# Refining an antibody Fv against a Cro/CI family regulator

The target is a Cro/CI family transcriptional regulator from Halieaceae, possibly a single domain of the protein. Every structure and outcome here is computed, and none has been tested by experiment.

Target sequence: MSVDEVIRYFGNNASAAARALNTTPHNIYRWRREGQVPRGRQYELHLKTRGELQADGFDPDADYLAIGRTLAQ

Starting design: VH: QVKLVQSGAEVKKPGASVKVSCKASGYTFDRYAVAWVRQAPGQGLEWIGEILALLDQTNYAQKFQGRATMTADTSTSTVYMELSSLRSEDTAVYYCARALDIVLGDEVWGQGTTVTVSS VL: DIQMTQSPSSLSASVGDRVTITCQASQDISNNLNWYQQKPGKAPKLLIYYADRLLSGVPSRFSGSGSGTDYTFTISSLQPEDIATYYCQQDYSPPLTFGGGTKVEIK

Folding the sequences together gives this model.
């Protein structure tokens, strides 16, 4: 998933996207400049949106462990 | 046609609880936060909290933490806000509001629900 | 929590006057500031988001500016239908606090 996809998913609203991810709009814009949603946030969104937002290069064997760690935090 | 319709006015005694409903229609209910905002007579706007049903996520203002409970029923597209241990200072109009969508160009508000707390 | 200090609390101006309302946040909110109009007996209406972006259908006499902690709302030429109370709100982080409001009246 791209940062722009995340913003669009939450009503084209960076402030809303930031609240959904328990972060600030500053971090959303920083991720857009850097070209990547952090891997842990990608896994969190993949699970919570039931795959409507998908983590890049999702590997069920490796990535389910990472998803488990993200949700535990 | 996006619309939020709130439940009717309530009269309560101090120490009681109130539960206000906000029924949504015309949009994908669960991906938009719904906020609750109140306004006491002659006073300004006060943000109570918000709920994002998709993520089962709530945020409450510290003043309301422990007294306010927000829930959502996705099958009926309805958000609820319950406020317990009511005081006269809780007398206000309570609004629900769906978060802004920049492409749709709107933020949508319910009509308001008057809650009166009197002894 | 982010405190929003709005001034003035009220003002009275003539039709055609330029009206300016200010809002100061207790910390940098990176332009995550909204301006609302509320007419008596009605729900608030969002006019401006992200400090300076007008919603579709909002008259061009309304504008916003500022950055960091200091933000300004302007009505370039006050009209009779602009009689309302105006609120700033930050949406940088919860709780999404409002300013105290500014009641605008016609002389």
């Amino acid at each position: 998933m791209s940062v722009d996809e995340v913003i669009r998913y939450f009503g084209n609203n960076a402030s809303a996207a930031a609240r959904a991810l328990n972060t600030t709009p500053h971090n959303i814009y920083r991720w857009r400049r850097e070209g990547q949603v952090p891997r842990g946030r990608q896994y969190e969104l993949h699970l919570k949106t039931r795959g409507e937002l998908q983590a890049d290069g999702f590997d069920p064997d490796a990535d389910y462990l990472a998803i488990g760690r993200t949700l535990a935090q | 046609q996006v619309k939020l319709v709130q439940s009717g006015a309530e009269v309560k005694k101090p120490g009681a609880s109130v539960k206000v409903s906000c029924k949504a229609s015309g949009y994908t209910f669960d991906r938009y936060a719904v906020a609750w905002v109140r306004q006491a007579p002659g006073q300004g706007l006060e943000w109570i909290g918000e709920i994002l049903a998709l993520l089962d996520q709530t945020n409450y203002a510290q003043k309301f933490q422990g007294r306010a409970t927000m829930t959502a029923d996705t099958s009926t597209s309805t958000v609820y806000m319950e406020l317990s241990s009511l005081r006269s200072e809780d007398t206000a109009v309570y609004y629900c509001a769906r978060a802004l969508d920049i492409v749709l160009g709107d933020e949508v508000w319910g009509q308001g629900t008057t809650v009166t707390v009197s002894s | 929590d982010i405190q929003m200090t709005q001034s003035p609390s009220s003002l009275s101006a003539s039709v055609g006057d330029r009206v300016t309302i200010t809002c100061q946040a207790s910390q940098d909110i990176s332009n995550n500031l909204n301006w609302y109009q509320q007419k008596p007996g009605k729900a608030p209406k969002l006019l401006i988001y992200y400090a300076d972006r007008l919603l579709s259908g909002v008259p061009s006499r309304f504008s916003g500016s500022g950055s960091g902690t200091d933000y300004t709302f302007t009505i370039s030429s006050l009209q009779p239908e602009d009689i309302a109370t105006y609120y700033c709100q930050q949406d940088y982080s919860p709780p999404l606090t409002f300013g105290g409001g500014t009641k605008v009246e016609i002389k």

Binder residues are marked heavy or light and numbered sequentially along each chain. In the starting model, heavy CDR-H2 lies against target Tyr9, Phe10, Ala20, Lys48 and Thr49, while CDR-H3 follows the target's Gly11–Asn13 loop. The light chain meets target Ser15, Arg19, Thr24 and Pro25. Salt bridges join heavy Glu50 to target Arg19 and heavy Arg31 to target Glu52.

Each mutant is compared with the parent sequence, meaning the best design so far.

## Heavy Leu100→Thr

Computed against the parent sequence, this swap is neutral for binding. The CDR-H3 residue hydrogen-bonds to target Asn13 through its backbone, which threonine does equally well. Leucine stays.

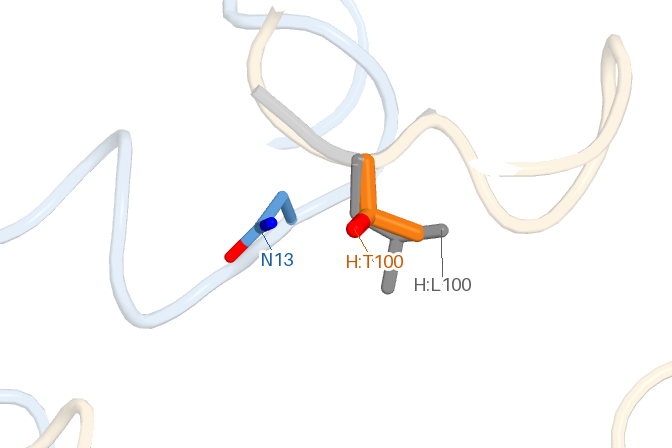
Heavy Leu100→Thr beside target Asn13, with the old side chain gray, the new one orange and target residues blue. Dashes in these pictures mark polar contacts in a single prediction; a bond that most other predictions lack is treated as absent in the text.

## Light Leu96→Phe

With phenylalanine here, the Fv is predicted to bind more loosely. Leu96 in CDR-L3 rests against target Arg19, and the mutant finds no reliable pose. The ring may be too bulky for this space, and leucine is kept.

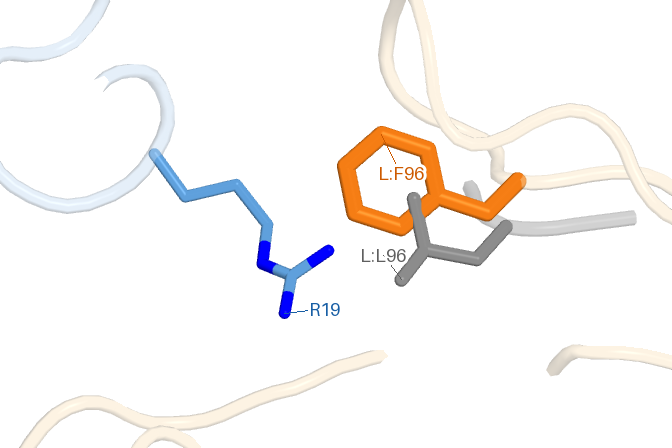
Light Leu96→Phe with target Arg19.

## Heavy Leu54→Phe, Gln57→Gly, Asp101→Glu and Val103→Pro

The modelled consequence for complex formation is a large loss. In the parent, Leu54 touches target Tyr9 and Thr49, Gln57 hydrogen-bonds to the Arg19 backbone, and Asp101 and Val103 meet Asn12. Both CDR-H2 and CDR-H3 change, and no dependable pose remains to show which swap matters. All are dropped.

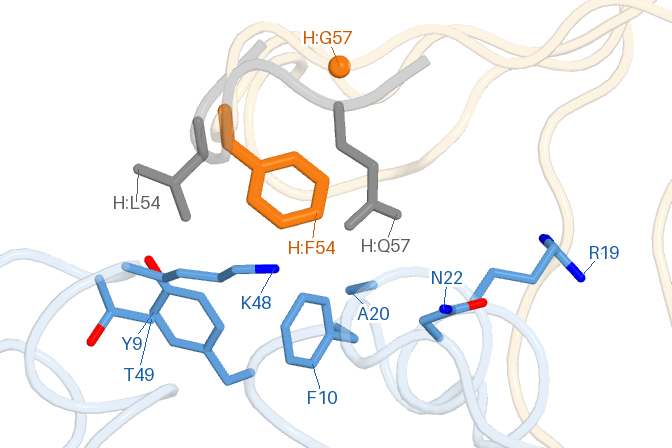
Heavy Leu54→Phe and Gln57→Gly near target Tyr9, Arg19, Ala20 and Thr49.

## Heavy Leu52→Ile and light Asp91→Glu

This mutant is expected to bind more strongly. Light Asp91 in CDR-L3 hydrogen-bonds to target Ser15. The longer glutamate gives up those bonds but stays against Ser15 and reaches Arg19, forming a second salt bridge to it. In CDR-H2, Ile52 keeps target Ala20 and loses Phe10, which heavy Leu55 picks up. The salt bridge is a plausible cause, though neither swap is tested alone. Both enter the parent sequence.

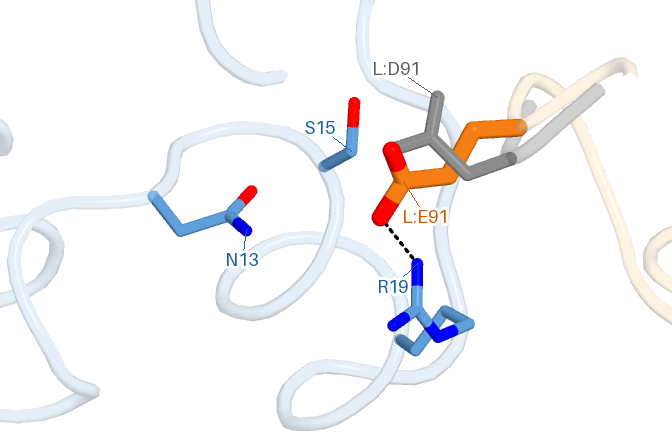
Light Asp91→Glu with target Asn13, Ser15 and Arg19.

## Heavy Gln57→His and Asp101→Tyr

With these swaps introduced, predicted affinity falls sharply. Rings replace two hydrogen-bonding side chains, which serve the target's Arg19 backbone and Asn12 respectively. They may fit those polar sites poorly, but the model offers no trustworthy pose. Neither is kept.

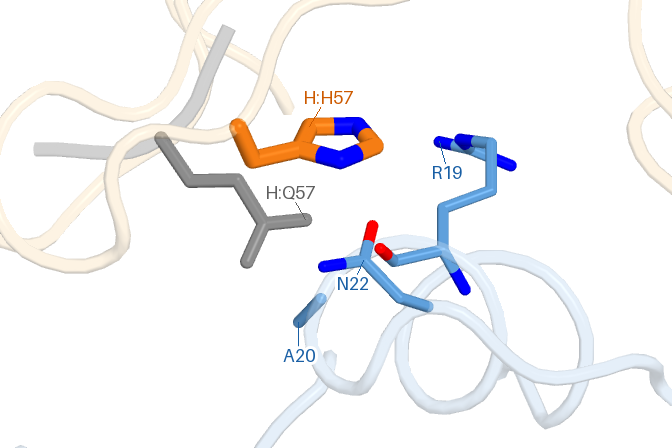
Heavy Gln57→His near target Arg19, Ala20 and Asn22.

## Heavy Gln57→Arg and light Tyr92→Asp

Relative to the parent sequence, the pair is computed to weaken binding. Arg57 trades the bond to the target's Arg19 backbone for contact with Asn22. In CDR-L3, Tyr92 covers target Thr24 and Pro25, whereas the small, charged aspartate only brushes Pro25. Either loss could be responsible, and the parent stands.

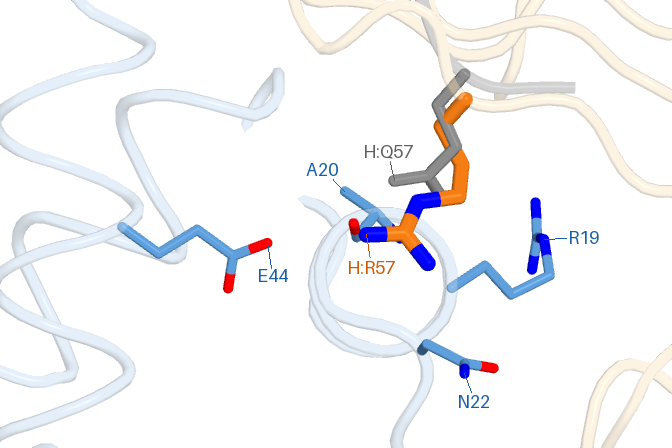
Heavy Gln57→Arg with target Arg19, Ala20, Asn22 and Glu44.

## Heavy Glu50→Pro, Leu55→Ile, Leu100→Val and light Glu91→Leu

Carrying these swaps, the Fv is predicted to bind far more loosely. No credible pose emerges. The mutant removes both acidic partners of target Arg19, a likely cost, but it also alters Leu55 over target Phe10, Ala20 and Lys48, and Leu100 beside Asn13. It is discarded.

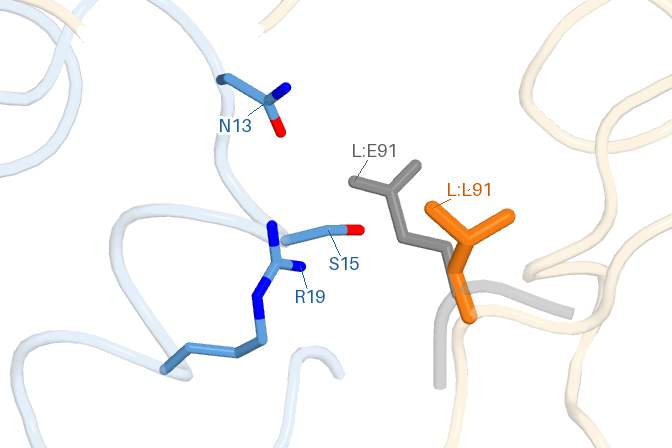
Light Glu91→Leu near target Asn13, Ser15 and Arg19, with the mutant laid onto the parent's pose.

## Heavy Leu55→Phe

The predicted effect on the complex is a loss. The ring keeps leucine's contacts with target Phe10, Ala20 and Lys48 and adds Thr49. Meanwhile, the backbone bond from heavy Ile102 shifts from target Asn12 to Gly11, and heavy Asp101 loses packing against Asn12. The extra bulk may unsettle CDR-H3 in this background, so leucine stays.

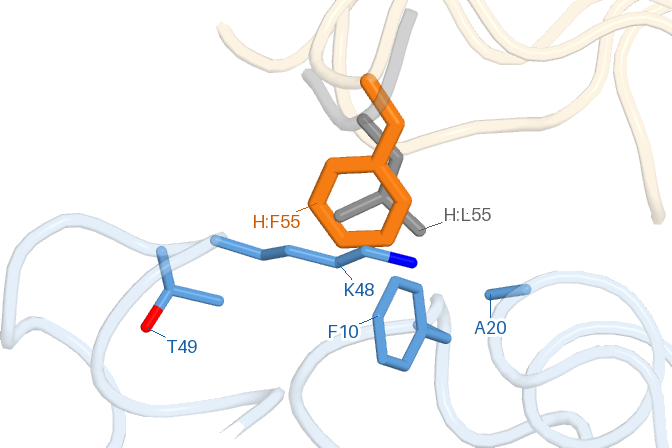
Heavy Leu55→Phe with target Phe10, Ala20, Lys48 and Thr49.

## Heavy Tyr32→Gln, Glu50→Lys, Leu54→Ile and Leu55→Ile

This mutant is expected to bind less strongly. It docks differently: Gln32 in CDR-H1 meets target Asp56 instead of Gly11, Lys50 hydrogen-bonds to Gln36, Ile55 grazes Gly35, and Ile54 has no lasting partner. A positive charge facing target Arg19 may disfavor the original pose. The parent is retained.

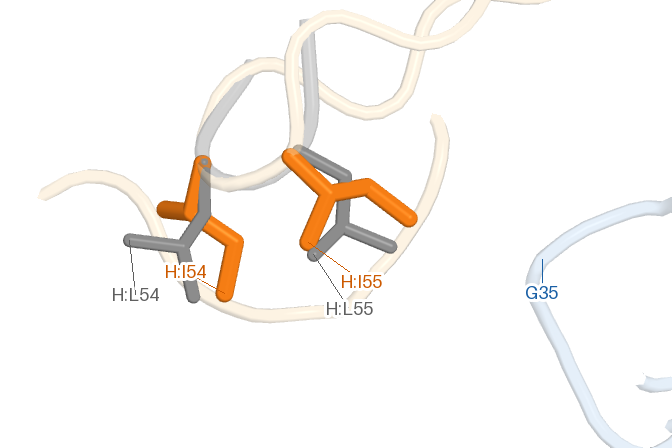
Heavy Leu55→Ile and Leu54→Ile with target Gly35, the parent laid onto the mutant's pose.

## Heavy Arg31→Ile, Ile52→Leu, Gln57→Leu and light Glu91→Gln

After these swaps, modelled affinity drops steeply. Arg31 in CDR-H1 and light Glu91 lose the charges that pair with target Glu52 and Arg19, and Leu57 lacks glutamine's hydrogen-bonding amide. Position 52, beside target Ala20, stays hydrophobic. The pose is too uncertain to apportion the loss, and nothing is kept.

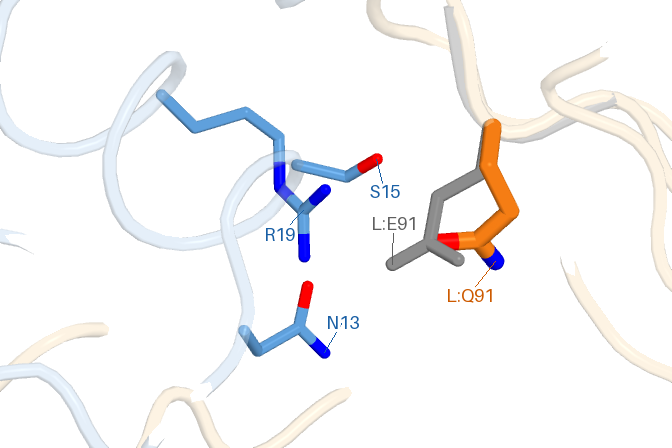
Light Glu91→Gln near target Asn13, Ser15 and Arg19, with the mutant laid onto the parent's pose.

## Heavy Ala99→Glu, Leu100→Ile, Asp101→Ala and light Asn32→His

Computed against the parent sequence, this set is strongly unfavorable for binding. In CDR-H3, Glu99 gains a salt bridge to target Arg19 and Ile100 keeps the backbone bond to Asn13, but Ala101 loses Asn12 and scarcely reaches Gly11. In CDR-L1, His32 hydrogen-bonds to target Tyr29 instead of Ser15. Another salt bridge evidently does not offset the other changes, and the set is dropped.

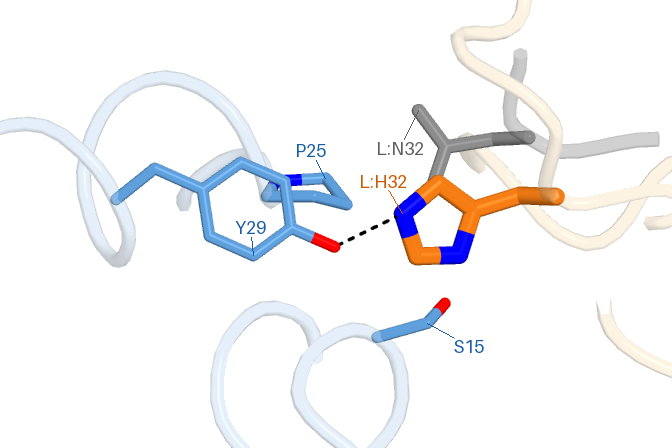
Light Asn32→His with target Ser15, Pro25 and Tyr29.

## Heavy Leu55→Gln, Val103→Ile and light Asn32→Leu, Tyr50→Ser

So altered, the Fv is predicted to hold the target much more loosely. Polar Gln55 retains only target Phe10, while Ile103 still touches Asn12. Light Leu32 loses the bond to Ser15, Ser50 in CDR-L2 loses tyrosine's contact with Tyr29, and light Tyr92 leaves Thr24 and Pro25. Packing thins on both chains, and the parent stands.

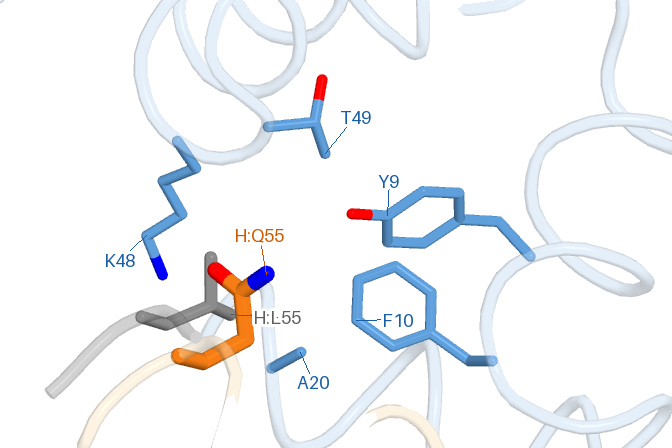
Heavy Leu55→Gln near target Phe10, Ala20 and Lys48.

## Heavy Leu54→Val

The modelled result for complex formation is a gain. Leucine presses against target Tyr9, whereas valine only skims Tyr9, Phe10 and Lys48. Elsewhere, heavy Ile52 gains contact with Phe10, heavy Ile102 with Asn12, and light Glu91 adds a hydrogen bond to Ser15 involving the backbone. The shorter side chain may let the interface settle more closely. Val54 joins the parent sequence.

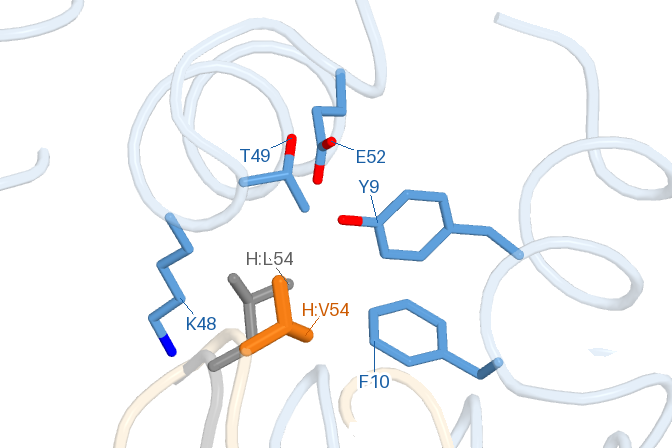
Heavy Leu54→Val near target Tyr9, Phe10 and Lys48.

## Heavy Tyr32→Thr and Glu50→Asp

This mutant is expected to bind far less strongly. Thr32 loses target Gly11 and just reaches Phe10. Asp50 keeps its salt bridge to Arg19, but light Glu91 loses its own, and light Tyr92 slips off Pro25. Shortening these side chains may shift the fit even though charge is conserved. Both swaps are rejected.

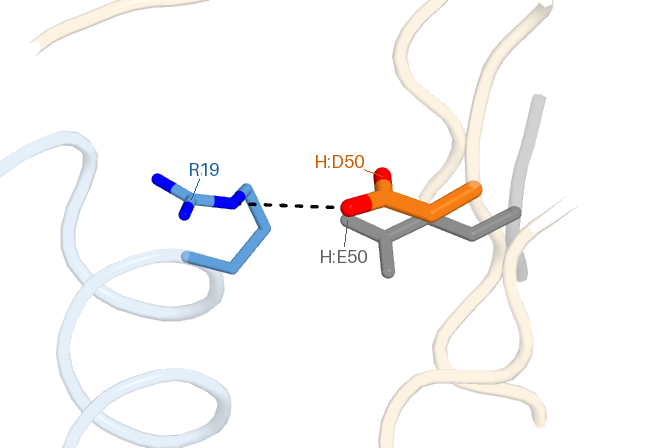
Heavy Glu50→Asp with target Arg19.

## Heavy Ala33→Phe, Ile52→Leu, Leu55→Phe and Ile102→Val

With these swaps in place, predicted affinity rises. Ala33 in CDR-H1 hardly reaches the target, but phenylalanine lies against the helix at Ala16, Arg19 and Ala20. Leu52 keeps target Phe10 and Ala20, and Phe55 again adds Thr49. Val102 loses packing against Asn12 but preserves the backbone bond to it.

Phe55 alone was unfavorable in an earlier parent, so its value may depend on its neighbors, or the other swaps may outweigh it. Phe33 plausibly fills a gap, though it is not tested separately. All four enter the parent sequence.

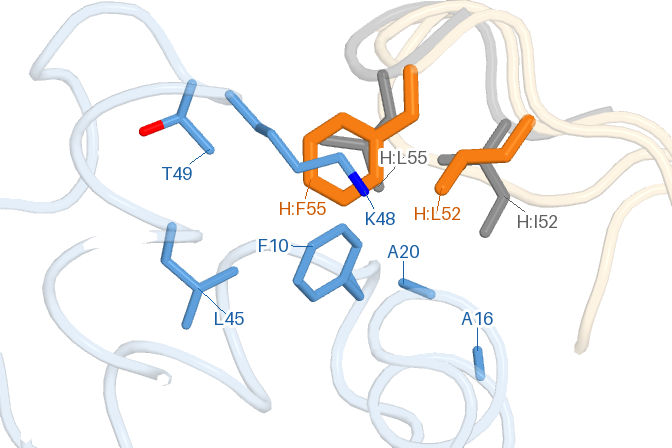
Heavy Leu55→Phe and Ile52→Leu near target Phe10, Ala20, Lys48 and Thr49.

## Heavy Arg31→Val, Asn59→Gly, Leu100→Asn and light Pro94→Glu

Compared with the parent sequence, computed binding is much weaker. Val31 keeps target Tyr9 but cannot pair with Glu52, and Gly59 in CDR-H2 loses a faint contact with Arg19. Light Glu94 in CDR-L3 touches Arg19, as proline does, without forming a salt bridge. Asn100 keeps its bond to Asn13, while heavy Val102 loses its bond to Asn12. None is retained.

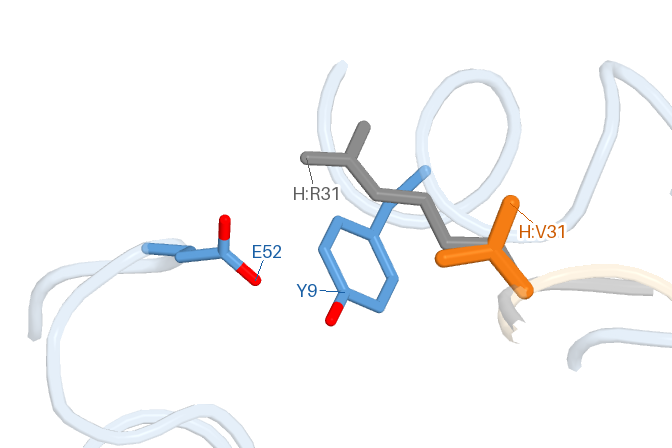
Heavy Arg31→Val with target Tyr9 and Glu52.

## Heavy Glu50→Trp and light Tyr92→Arg

Given this pair, the Fv is predicted to bind far more loosely. Trp50 touches target Arg19 but offers no countercharge, and heavy Gln57 loses its bond to that residue's backbone. Arg92 leaves target Pro25 and merely grazes Thr24. Bulk appears to be a poor substitute for the original chemistry, and the parent stands.

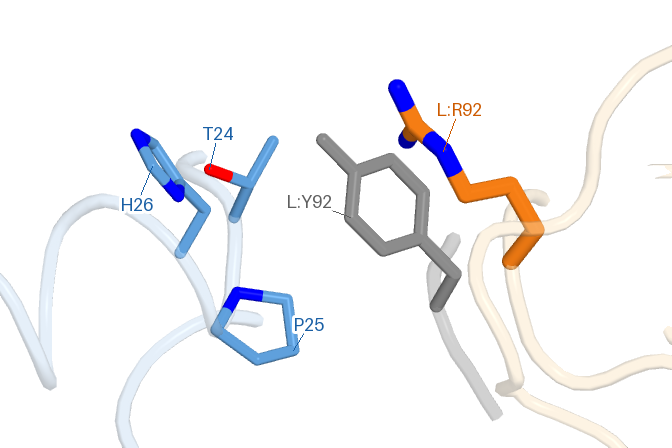
Light Tyr92→Arg with target Thr24, Pro25 and His26.

## Heavy Arg31→Ile

The predicted consequence for the complex is a loss. Isoleucine preserves contact with target Tyr9 but forfeits the salt bridge to Glu52. As the only swap, it gives the clearest evidence that this charge pair contributes. Arginine stays.

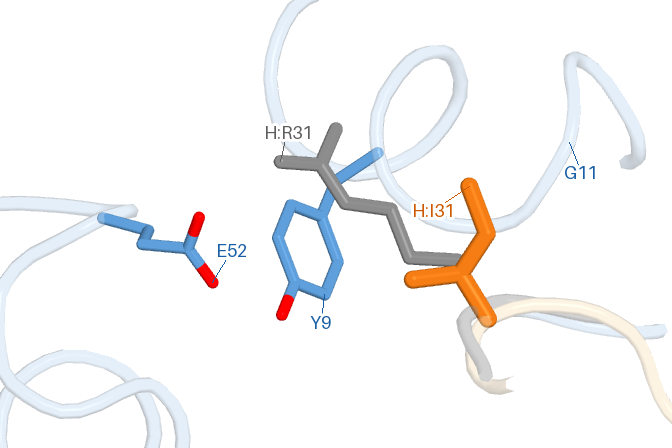
Heavy Arg31→Ile with target Tyr9, Gly11 and Glu52.

## The final design

The best design carries heavy Ala33→Phe, Leu54→Val, Leu55→Phe and Ile102→Val with light Asp91→Glu, while heavy position 52 is back to leucine. It is predicted to bind far better than the start, with a confidently modelled interface.

Final sequence: VH: QVKLVQSGAEVKKPGASVKVSCKASGYTFDRYFVAWVRQAPGQGLEWIGEILAVFDQTNYAQKFQGRATMTADTSTSTVYMELSSLRSEDTAVYYCARALDVVLGDEVWGQGTTVTVSS VL: DIQMTQSPSSLSASVGDRVTITCQASQDISNNLNWYQQKPGKAPKLLIYYADRLLSGVPSRFSGSGSGTDYTFTISSLQPEDIATYYCQQEYSPPLTFGGGTKVEIK

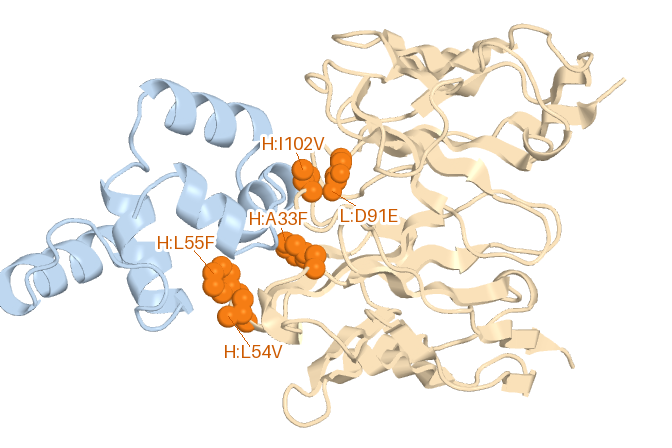
The final complex, with the target pale blue, the binder pale orange and side chains that differ from the start as orange spheres.

## What the target asks of a binder

The predictions favor glutamates at heavy 50 and light 91 around target Arg19, and arginine at heavy 31 opposite Glu52. Over target Phe10, Ala16, Ala20, Lys48 and Thr49, they favor hydrophobic side chains fitted as a group: heavy Phe33, Leu52 and Phe55 beside a small Val54.

The preferred models also keep heavy Gln57 on the target's Arg19 backbone, heavy Asp101 on Asn12, and CDR-H3 backbone bonds to Asn12 and Asn13, with threonine tolerated at heavy 100. Tyrosines at heavy 32, light 50 and light 92 cover target Gly11, Tyr29 and Thr24–Pro25, respectively.

The predictions disfavor removing the salt bridges, trading those tyrosines for small or charged residues, placing phenylalanine at light 96, and enlarging heavy 55 on its own. Much of this evidence comes from combined swaps, so it supports the overall pattern more firmly than any single position.